# A nanobody against a nucleoside diphosphate kinase regulator

The target, from an unclassified Brevundimonas: MSPRPKIYIGAADHDRLSRLVGDMPGAGVAGLLQQELDRAVVEPEGRPARGAPLYRWLHYVDGRSETPRRIQIVMPQDADIDAGKVSILSHVGAGLIGLAEGRTIAWTDPSGAERRLTLVRIEEPEDG

The starting nanobody: EVQLVESGGGLVQAGGSLRLSCVASGITISKRLMAWYRQPPGNERDWVATILKSFTVYADSVKGRFTVSRDNAKNTLYLQMNSLEPEDTATYYCWDYRNNIWGQGTLVTVSS

Computed backbone of the complex, before any changes:
């Protein structure tokens, strides 16, 4: 996937993620997240999400399978892999944040391997 | 060996329609994540649409005008393009996500 797709992040998420990475070294996953936040289209609160937000159930595929996986992207203190809650400071979290349905993002991870993720679905908010 | 071959491009007047085909070999497309992209002259490749099983999603600029479908018996992905505009002028590519394989592209020119 040659061009990097536009990403869409709500103002509240953008603000708290910017604070999260603002004091971190500009390398690794934190550095990649800083770059994504700098280029993100920041959207007003109260609108349906165009890009994958924090704390919403998402379905995505990675480069090894077309079987979608179901996860939430969460702040690091809320991570729980067994519950499907993936830290924003992971390759999956940083790759999916703000990504619109049907779009694929690719990057080279720190080990030099190409990673690809496609967001399949952002679930509707649950009642209750 | 995976191979994707697009066809069906050509010159068409604004408001017209075309159907593009992408014939796949070396893979069975019925359950795979596939996409259409386009590259306008002198510009970067832009995403058009994605399909996985029955899930389809389109770029805002083509919603309501373009439809992706597939014919599993012919192992072929289609892009039906209606109400074409000059801005749709581009080389159109199909893409296989799993292998990161592109077709050679088929040129669509929309004249006013």
């Amino acid at each position: 996937m040659s061009p990097r797709p536009k990403i869409y992040i709500g103002a509240a998420d953008h603000d708290r993620l910017s604070r999260l990475v603002g004091d971190m070294p500009g390398a690794g996953v934190a550095g990649l997240l800083q770059q994504e936040l700098d280029r993100a289209v920041v959207e007003p609160e109260g609108r349906p999400a165009r890009g994958a937000p924090l704390y919403r159930w998402l379905h995505y595929v990675d480069g090894r399978s077309e079987t979608p996986r179901r996860i939430q992207i969460v702040m690091p203190q809320d991570a729980d892999i067994d519950a499907g809650k993936v830290s924003i400071l992971s390759h999956v979290g940083a790759g999916l944040i703000g990504l619109a349905e049907g779009r694929t993002i690719a990057w080279t991870d720190p080990s030099g391997a190409e990673r690809r993720l496609t967001l399949v679905r952002i679930e509707e908010p649950e009642d209750g | 060996e995976v191979q994707l071959v697009e066809s069906g491009g050509g010159l068409v007047q604004a408001g017209g329609s075309l159907r593009l085909s992408c014939v796949a070999s070396g893979i069975t497309i019925s359950k795979r994540l596939m996409a259409w992209y386009r590259q306008p002259p002198g510009n970067e490749r832009d995403w058009v649409a994605t399909i996985l099983k029955s899930f389809t999603v389109y770029a805002d600029s083509v919603k309501g005008r373009f439809t992706v479908s597939r014919d599993n018996a012919k192992n072929t992905l289609y892009l039906q393009m209606n109400s074409l505009e000059p801005e749709d002028t581009a080389t159109y590519y199909c893409w296989d996500y799993r292998n990161n394989i592109w077709g050679q592209g088929t040129l669509v020119t929309v004249s006013s």

The site combined target strands, carrying Val61, Gly102 to Thr104 and Arg116 to Val120, with loops carrying Gly63 to Glu66 and Glu101. Both chains are numbered sequentially, without an antibody scheme. All structures and outcomes here were computed, and experiments might show something different. Each mutant was built on and compared with the template, the best design at that point.

## The CDR3 rim and the strand contacts

N100I replaced a CDR3 asparagine that grazed the target's Met1, Glu114 and Arg116. With it, the binder was predicted to bind less tightly. No reliable pose emerged, but this charged rim may suit an amide better than a hydrocarbon.

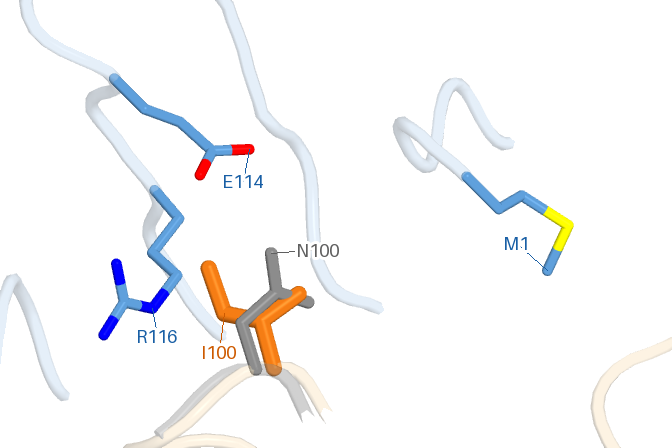
N100I is shown with the old side chain in gray, the new in orange, and target Met1, Glu114 and Arg116 in blue. The close-ups each come from a single predicted structure, whose polar contacts are dashed; a bond that most other predictions lack is treated as absent in the text.

F55S removed a CDR2 ring that rested on the target's Val120. Relative to the template, it greatly weakened the predicted association. The mutant could not be placed with confidence; serine was probably too small and polar to cover the valine.

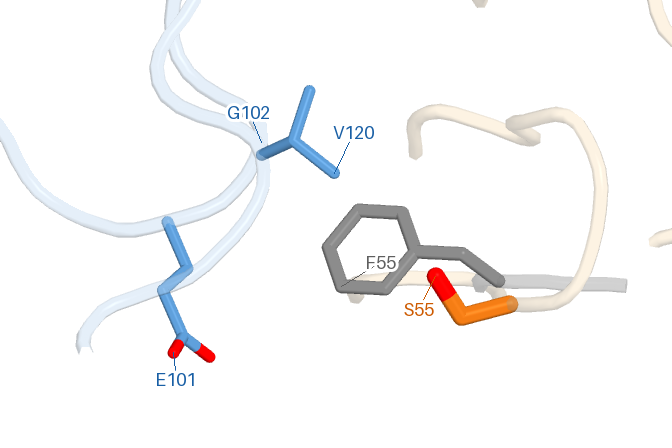
F55S is overlaid on the earlier pose beside target Glu101, Gly102 and Val120.

L33T shortened a CDR1 leucine lying against the target's Thr118. The computed verdict was strongly detrimental. Its contacts were uncertain, though threonine may have lacked leucine's nonpolar reach.

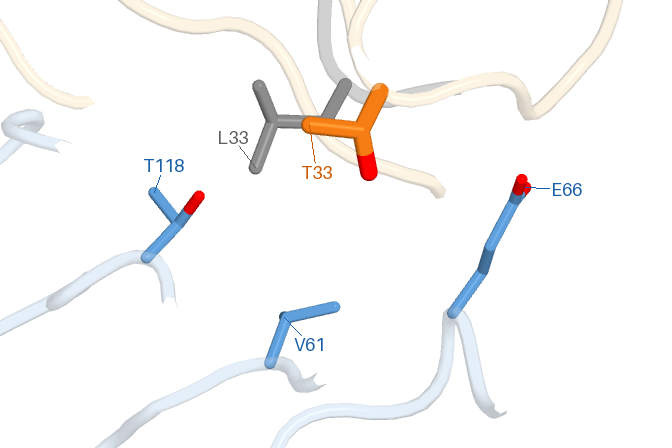
L33T is shown with target Val61, Glu66 and Thr118.

L33A, T50R, Y97H and R98K came together. In the template, Leu33 met target Thr118, and CDR2's Thr50 hydrogen-bonded to the target's Gly102 backbone. In CDR3, Tyr97 bonded to the target backbone at Val61, Asp62, Gly63 and Arg116, while Arg98 formed a salt bridge with target Glu66. This mutant was predicted to bind far less tightly. It had no dependable pose, and no single replacement could be blamed.

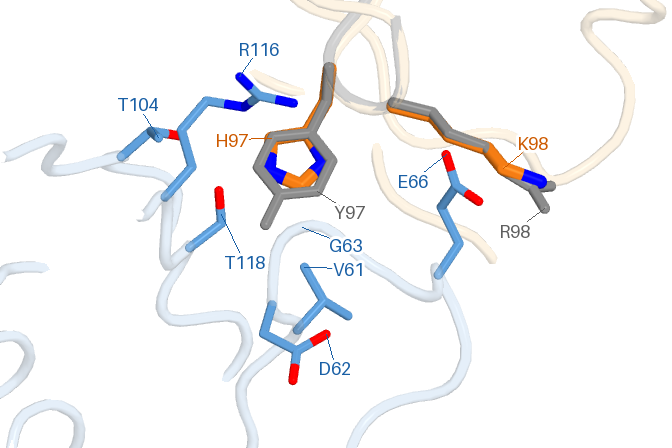
Y97H and R98K are overlaid on the earlier pose near target Val61, Glu66 and Arg116.

L33E put a charge where leucine had touched target Thr118. It sharply weakened the modelled association. The geometry was unresolved, but burying a carboxylate against the strand would probably be costly.

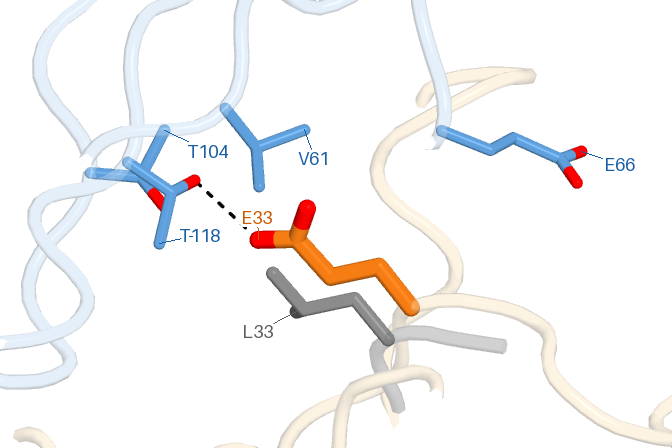
L33E is shown with target Val61, Glu66, Thr104 and Thr118.

## CDR1 and CDR2 beside the target's glutamates

R32N replaced a CDR1 arginine that only brushed target Glu66. The prediction was detrimental. No pose was trustworthy enough to explain this, although opposite charges can attract without close contact, and asparagine would forfeit that attraction.

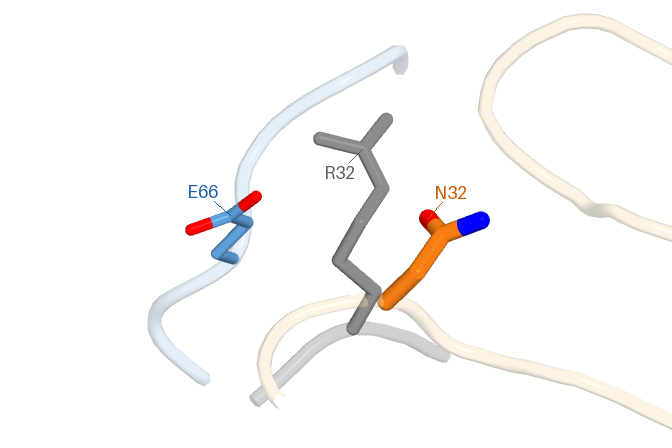
R32N is shown with target Glu66.

F55A cut the side chain on target Val120 down to a methyl group. With it, the binder was expected to bind far less tightly. Its placement was uncertain, but because alanine suffered as serine had, lost bulk seemed a likelier cause than added polarity alone.

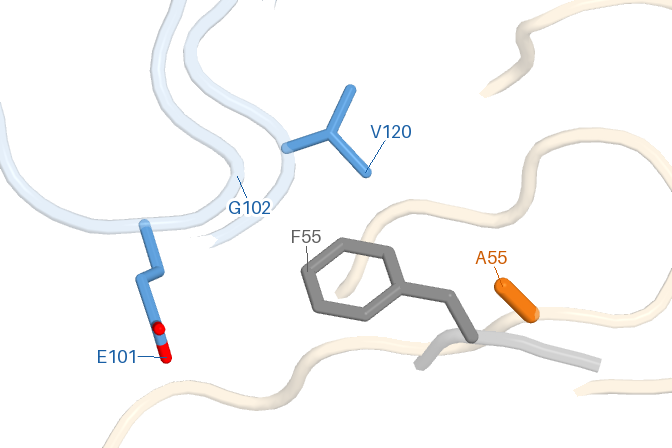
F55A is shown with target Glu101, Gly102 and Val120.

V57S changed a CDR2 valine that sat against target Glu101 and Gly102. It strengthened the predicted association, and the mutant became the template. Ser57 hydrogen-bonded to the Glu101 backbone, suggesting that this edge of the site preferred a polar partner to plain packing.

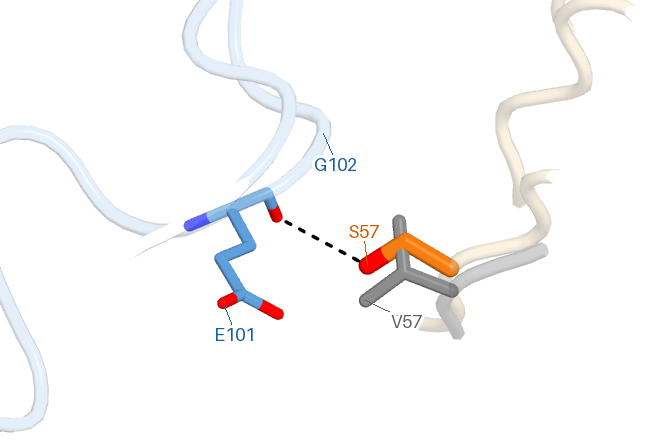
V57S is shown with target Glu101 and Gly102.

## CDR3 and its neighbors around target Arg116

L33Y, F55I, Y97E and N100Q were combined. Leu33 had touched target Thr118, and Phe55 now covered target Glu101, Gly102 and Val120. Tyr97 lay against target Val61, Thr104 and Arg116, with Asn100 at the rim near target Glu114. The computed verdict was strongly detrimental. No reliable pose resulted; swapping a packed ring for a charge at 97 was one plausible cause among several.

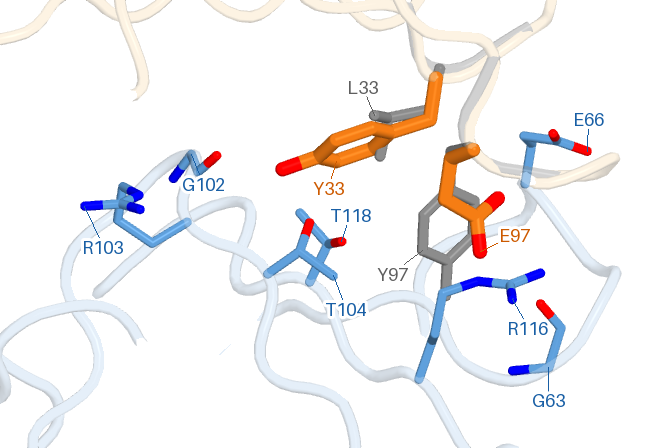
Y97E and L33Y are overlaid on the earlier pose near target Thr104, Arg116 and Thr118.

W95Q replaced a CDR3 tryptophan that leaned on target Thr104 and Arg116. With glutamine, the binder was predicted to hold far less tightly. The new contacts were unclear, but a flexible amide probably could not stand in for the broad indole face.

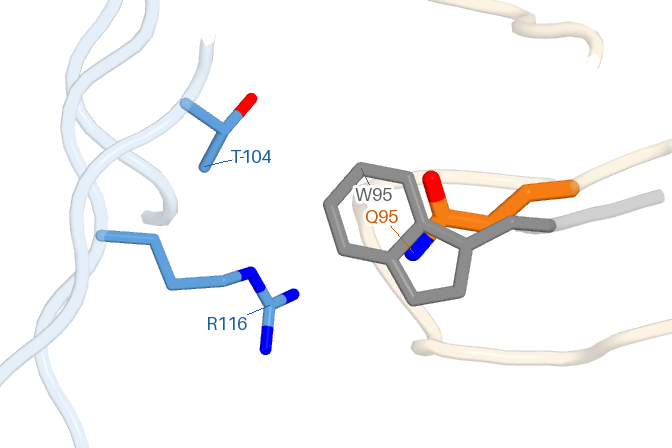
W95Q is shown with target Thr104 and Arg116.

Y97F removed the hydroxyl that, in this template, bonded to the target backbone at Val61, Gly63 and Arg116. It greatly strengthened the predicted association and was carried forward. Phe97 kept its own backbone bond to Arg116 and nestled among target Val61, Asp62, Gly63, Thr104, Arg116, Leu117 and Thr118. The binder's Asn100 also settled against Arg116. The ring may have seated better without the hydroxyl, whose hydrogen bonds perhaps never repaid the cost of leaving water.

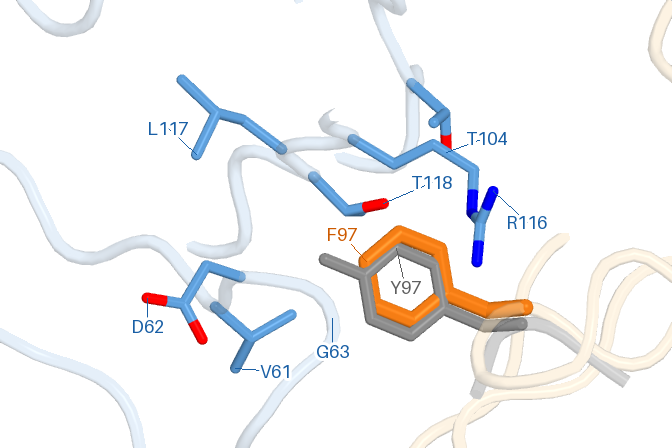
Y97F is shown with target Val61 to Gly63, Thr104 and Arg116 to Thr118.

R98Y replaced the arginine that paired with target Glu66. The computed effect was inconsequential, so the template stayed. Tyr98 lost the salt bridge, touched target Gly63 and preserved the backbone bond to target Arg116. Either the new packing compensated or the charge pair had contributed little.

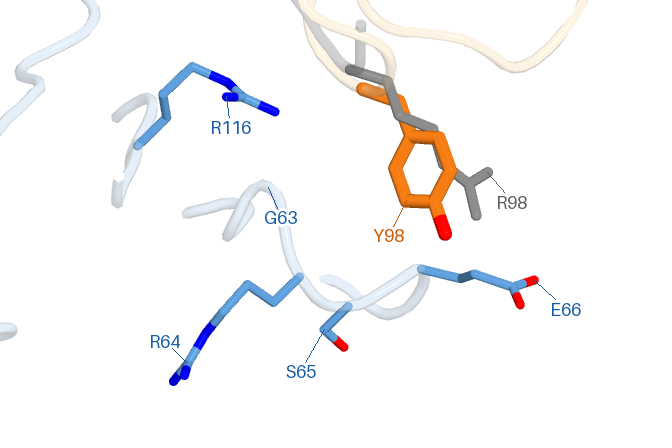
R98Y is shown with target Gly63 to Glu66 and Arg116.

R32E, T50Q, F97Y and R98K changed the arginines near target Glu66, the threonine bonded to target Gly102 and the ring between target Val61 and Arg116. Together they left the binder predicted to bind far less tightly, with no credible pose. Restoring Tyr97 undid an earlier gain, and Glu32 may have repelled Glu66, but the effects could not be separated.

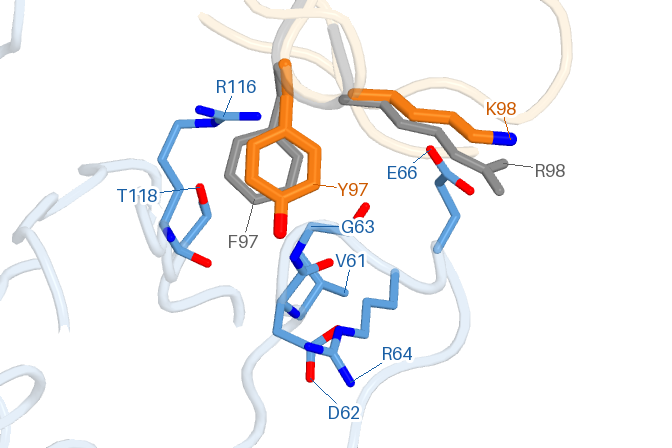
F97Y and R98K are overlaid on the earlier pose near target Val61, Glu66 and Arg116.

## CDR2 and the flanking target loops

F55R put a charged side chain in place of the ring over target Glu101, Gly102 and Val120. It greatly weakened the modelled association. Although no pose was dependable, the result suggested that length and a nearby acid could not make up for losing hydrophobic cover on Val120.

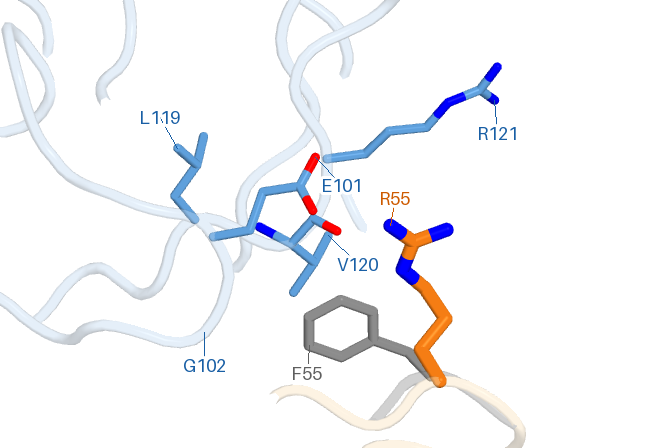
F55R is overlaid on the earlier pose near target Glu101, Val120 and Arg121.

K31S, K53R, F55I and S57V were made together. CDR1's Lys31 had skimmed target Glu66, CDR2's Lys53 had no steady partner, Phe55 covered the Val120 patch, and Ser57 bonded to target Glu101. The predicted verdict was strongly detrimental. Ser31 and Arg53 only grazed the target's Glu66 loop, Ile55 kept just Val120, and Val57 traded the hydrogen bond for packing. The changes around Glu101 may have contributed, though this mutant isolated none of them.

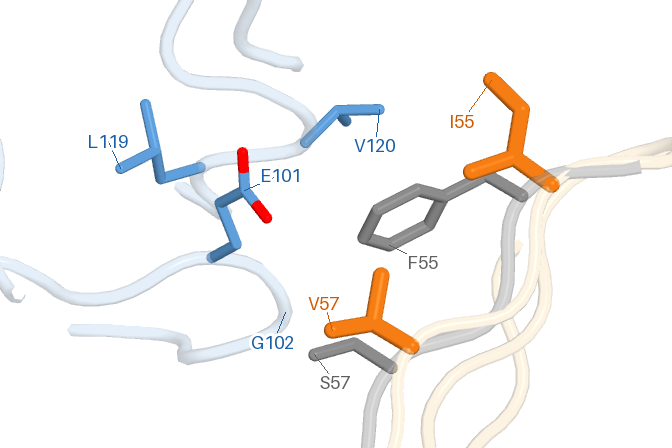
F55I and S57V are shown with target Glu101, Gly102, Leu119 and Val120.

S57R replaced the serine bonded to the target's Glu101 backbone. With it, the binder was predicted to bind about as tightly, and serine was kept. Arg57 lay against target Glu101 and Gly102 and formed a salt bridge with the glutamate, apparently exchanging one polar interaction for another of similar worth.

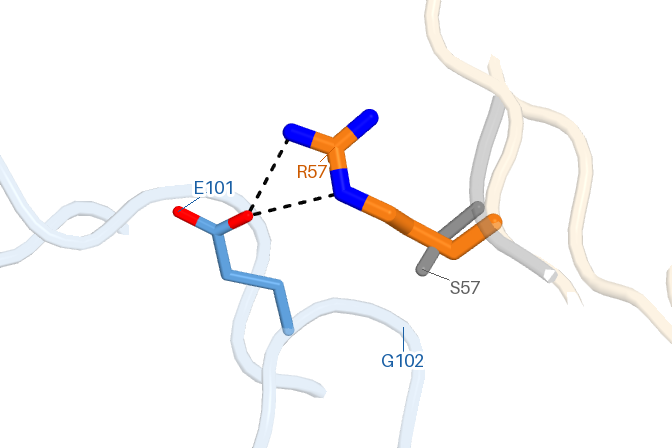
S57R is shown with target Glu101 and Gly102.

L52F, F55I and T56I in CDR2 were joined by R98Y. Leu52 and Arg98 had contacted target Glu66, Phe55 had covered the Val120 patch, and Thr56 had no steady contact. Relative to the template, the set strengthened the predicted association and was kept. Phe52 reached target Val61, Pro68 and Val120, Ile55 stayed on Val120, and Tyr98 stretched along target Gly63 to Glu66. Ile56 found no regular partner, and Ser57 lost its hydrogen bond. The ring at 52 may have complemented the smaller residue at 55, but the credit belonged to the combination.

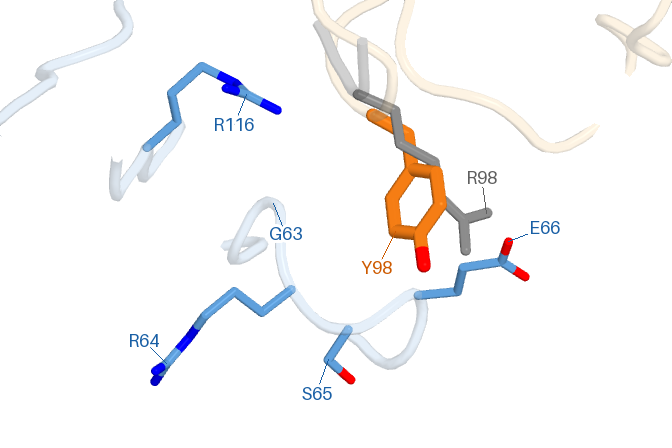
R98Y is shown within the combined mutant beside target Gly63 to Glu66 and Arg116.

## The whole interface

The best design carried L52F, F55I, T56I, V57S, Y97F and R98Y. It was predicted to bind far better than the start, with a confidently modelled interface.

Its sequence: EVQLVESGGGLVQAGGSLRLSCVASGITISKRLMAWYRQPPGNERDWVATIFKSIISYADSVKGRFTVSRDNAKNTLYLQMNSLEPEDTATYYCWDFYNNIWGQGTLVTVSS

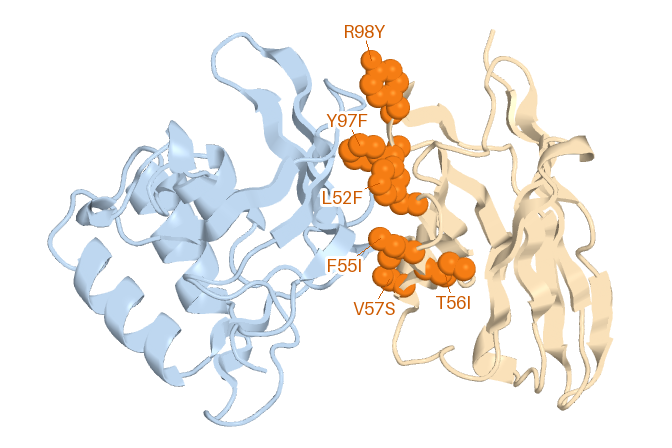
The final complex is shown with the target in pale blue, the binder in pale orange and the changed side chains as orange spheres.

The predictions favored hydrophobic cover over the target's strands: Phe97 between Val61 and Arg116, Trp95 on Thr104 and Arg116, and Leu33 on Thr118. Target Val120 called for a substantial nonpolar partner, either Phe55 or Ile55 in the combination that included Phe52. Hydrogen bonds from the binder's backbone at 97 and 98 to target Arg116, and from Thr50 to target Gly102, persisted in the best design.

At the edges, the predictions favored Arg32 near target Glu66, Asn100 near target Glu114, and serine or arginine at 57 beside target Glu101. Binder position 98 accepted arginine or tyrosine. They argued against threonine or glutamate at 33, small or charged residues at 55, glutamine at 95, isoleucine at 100 and a hydroxyl on the ring at 97.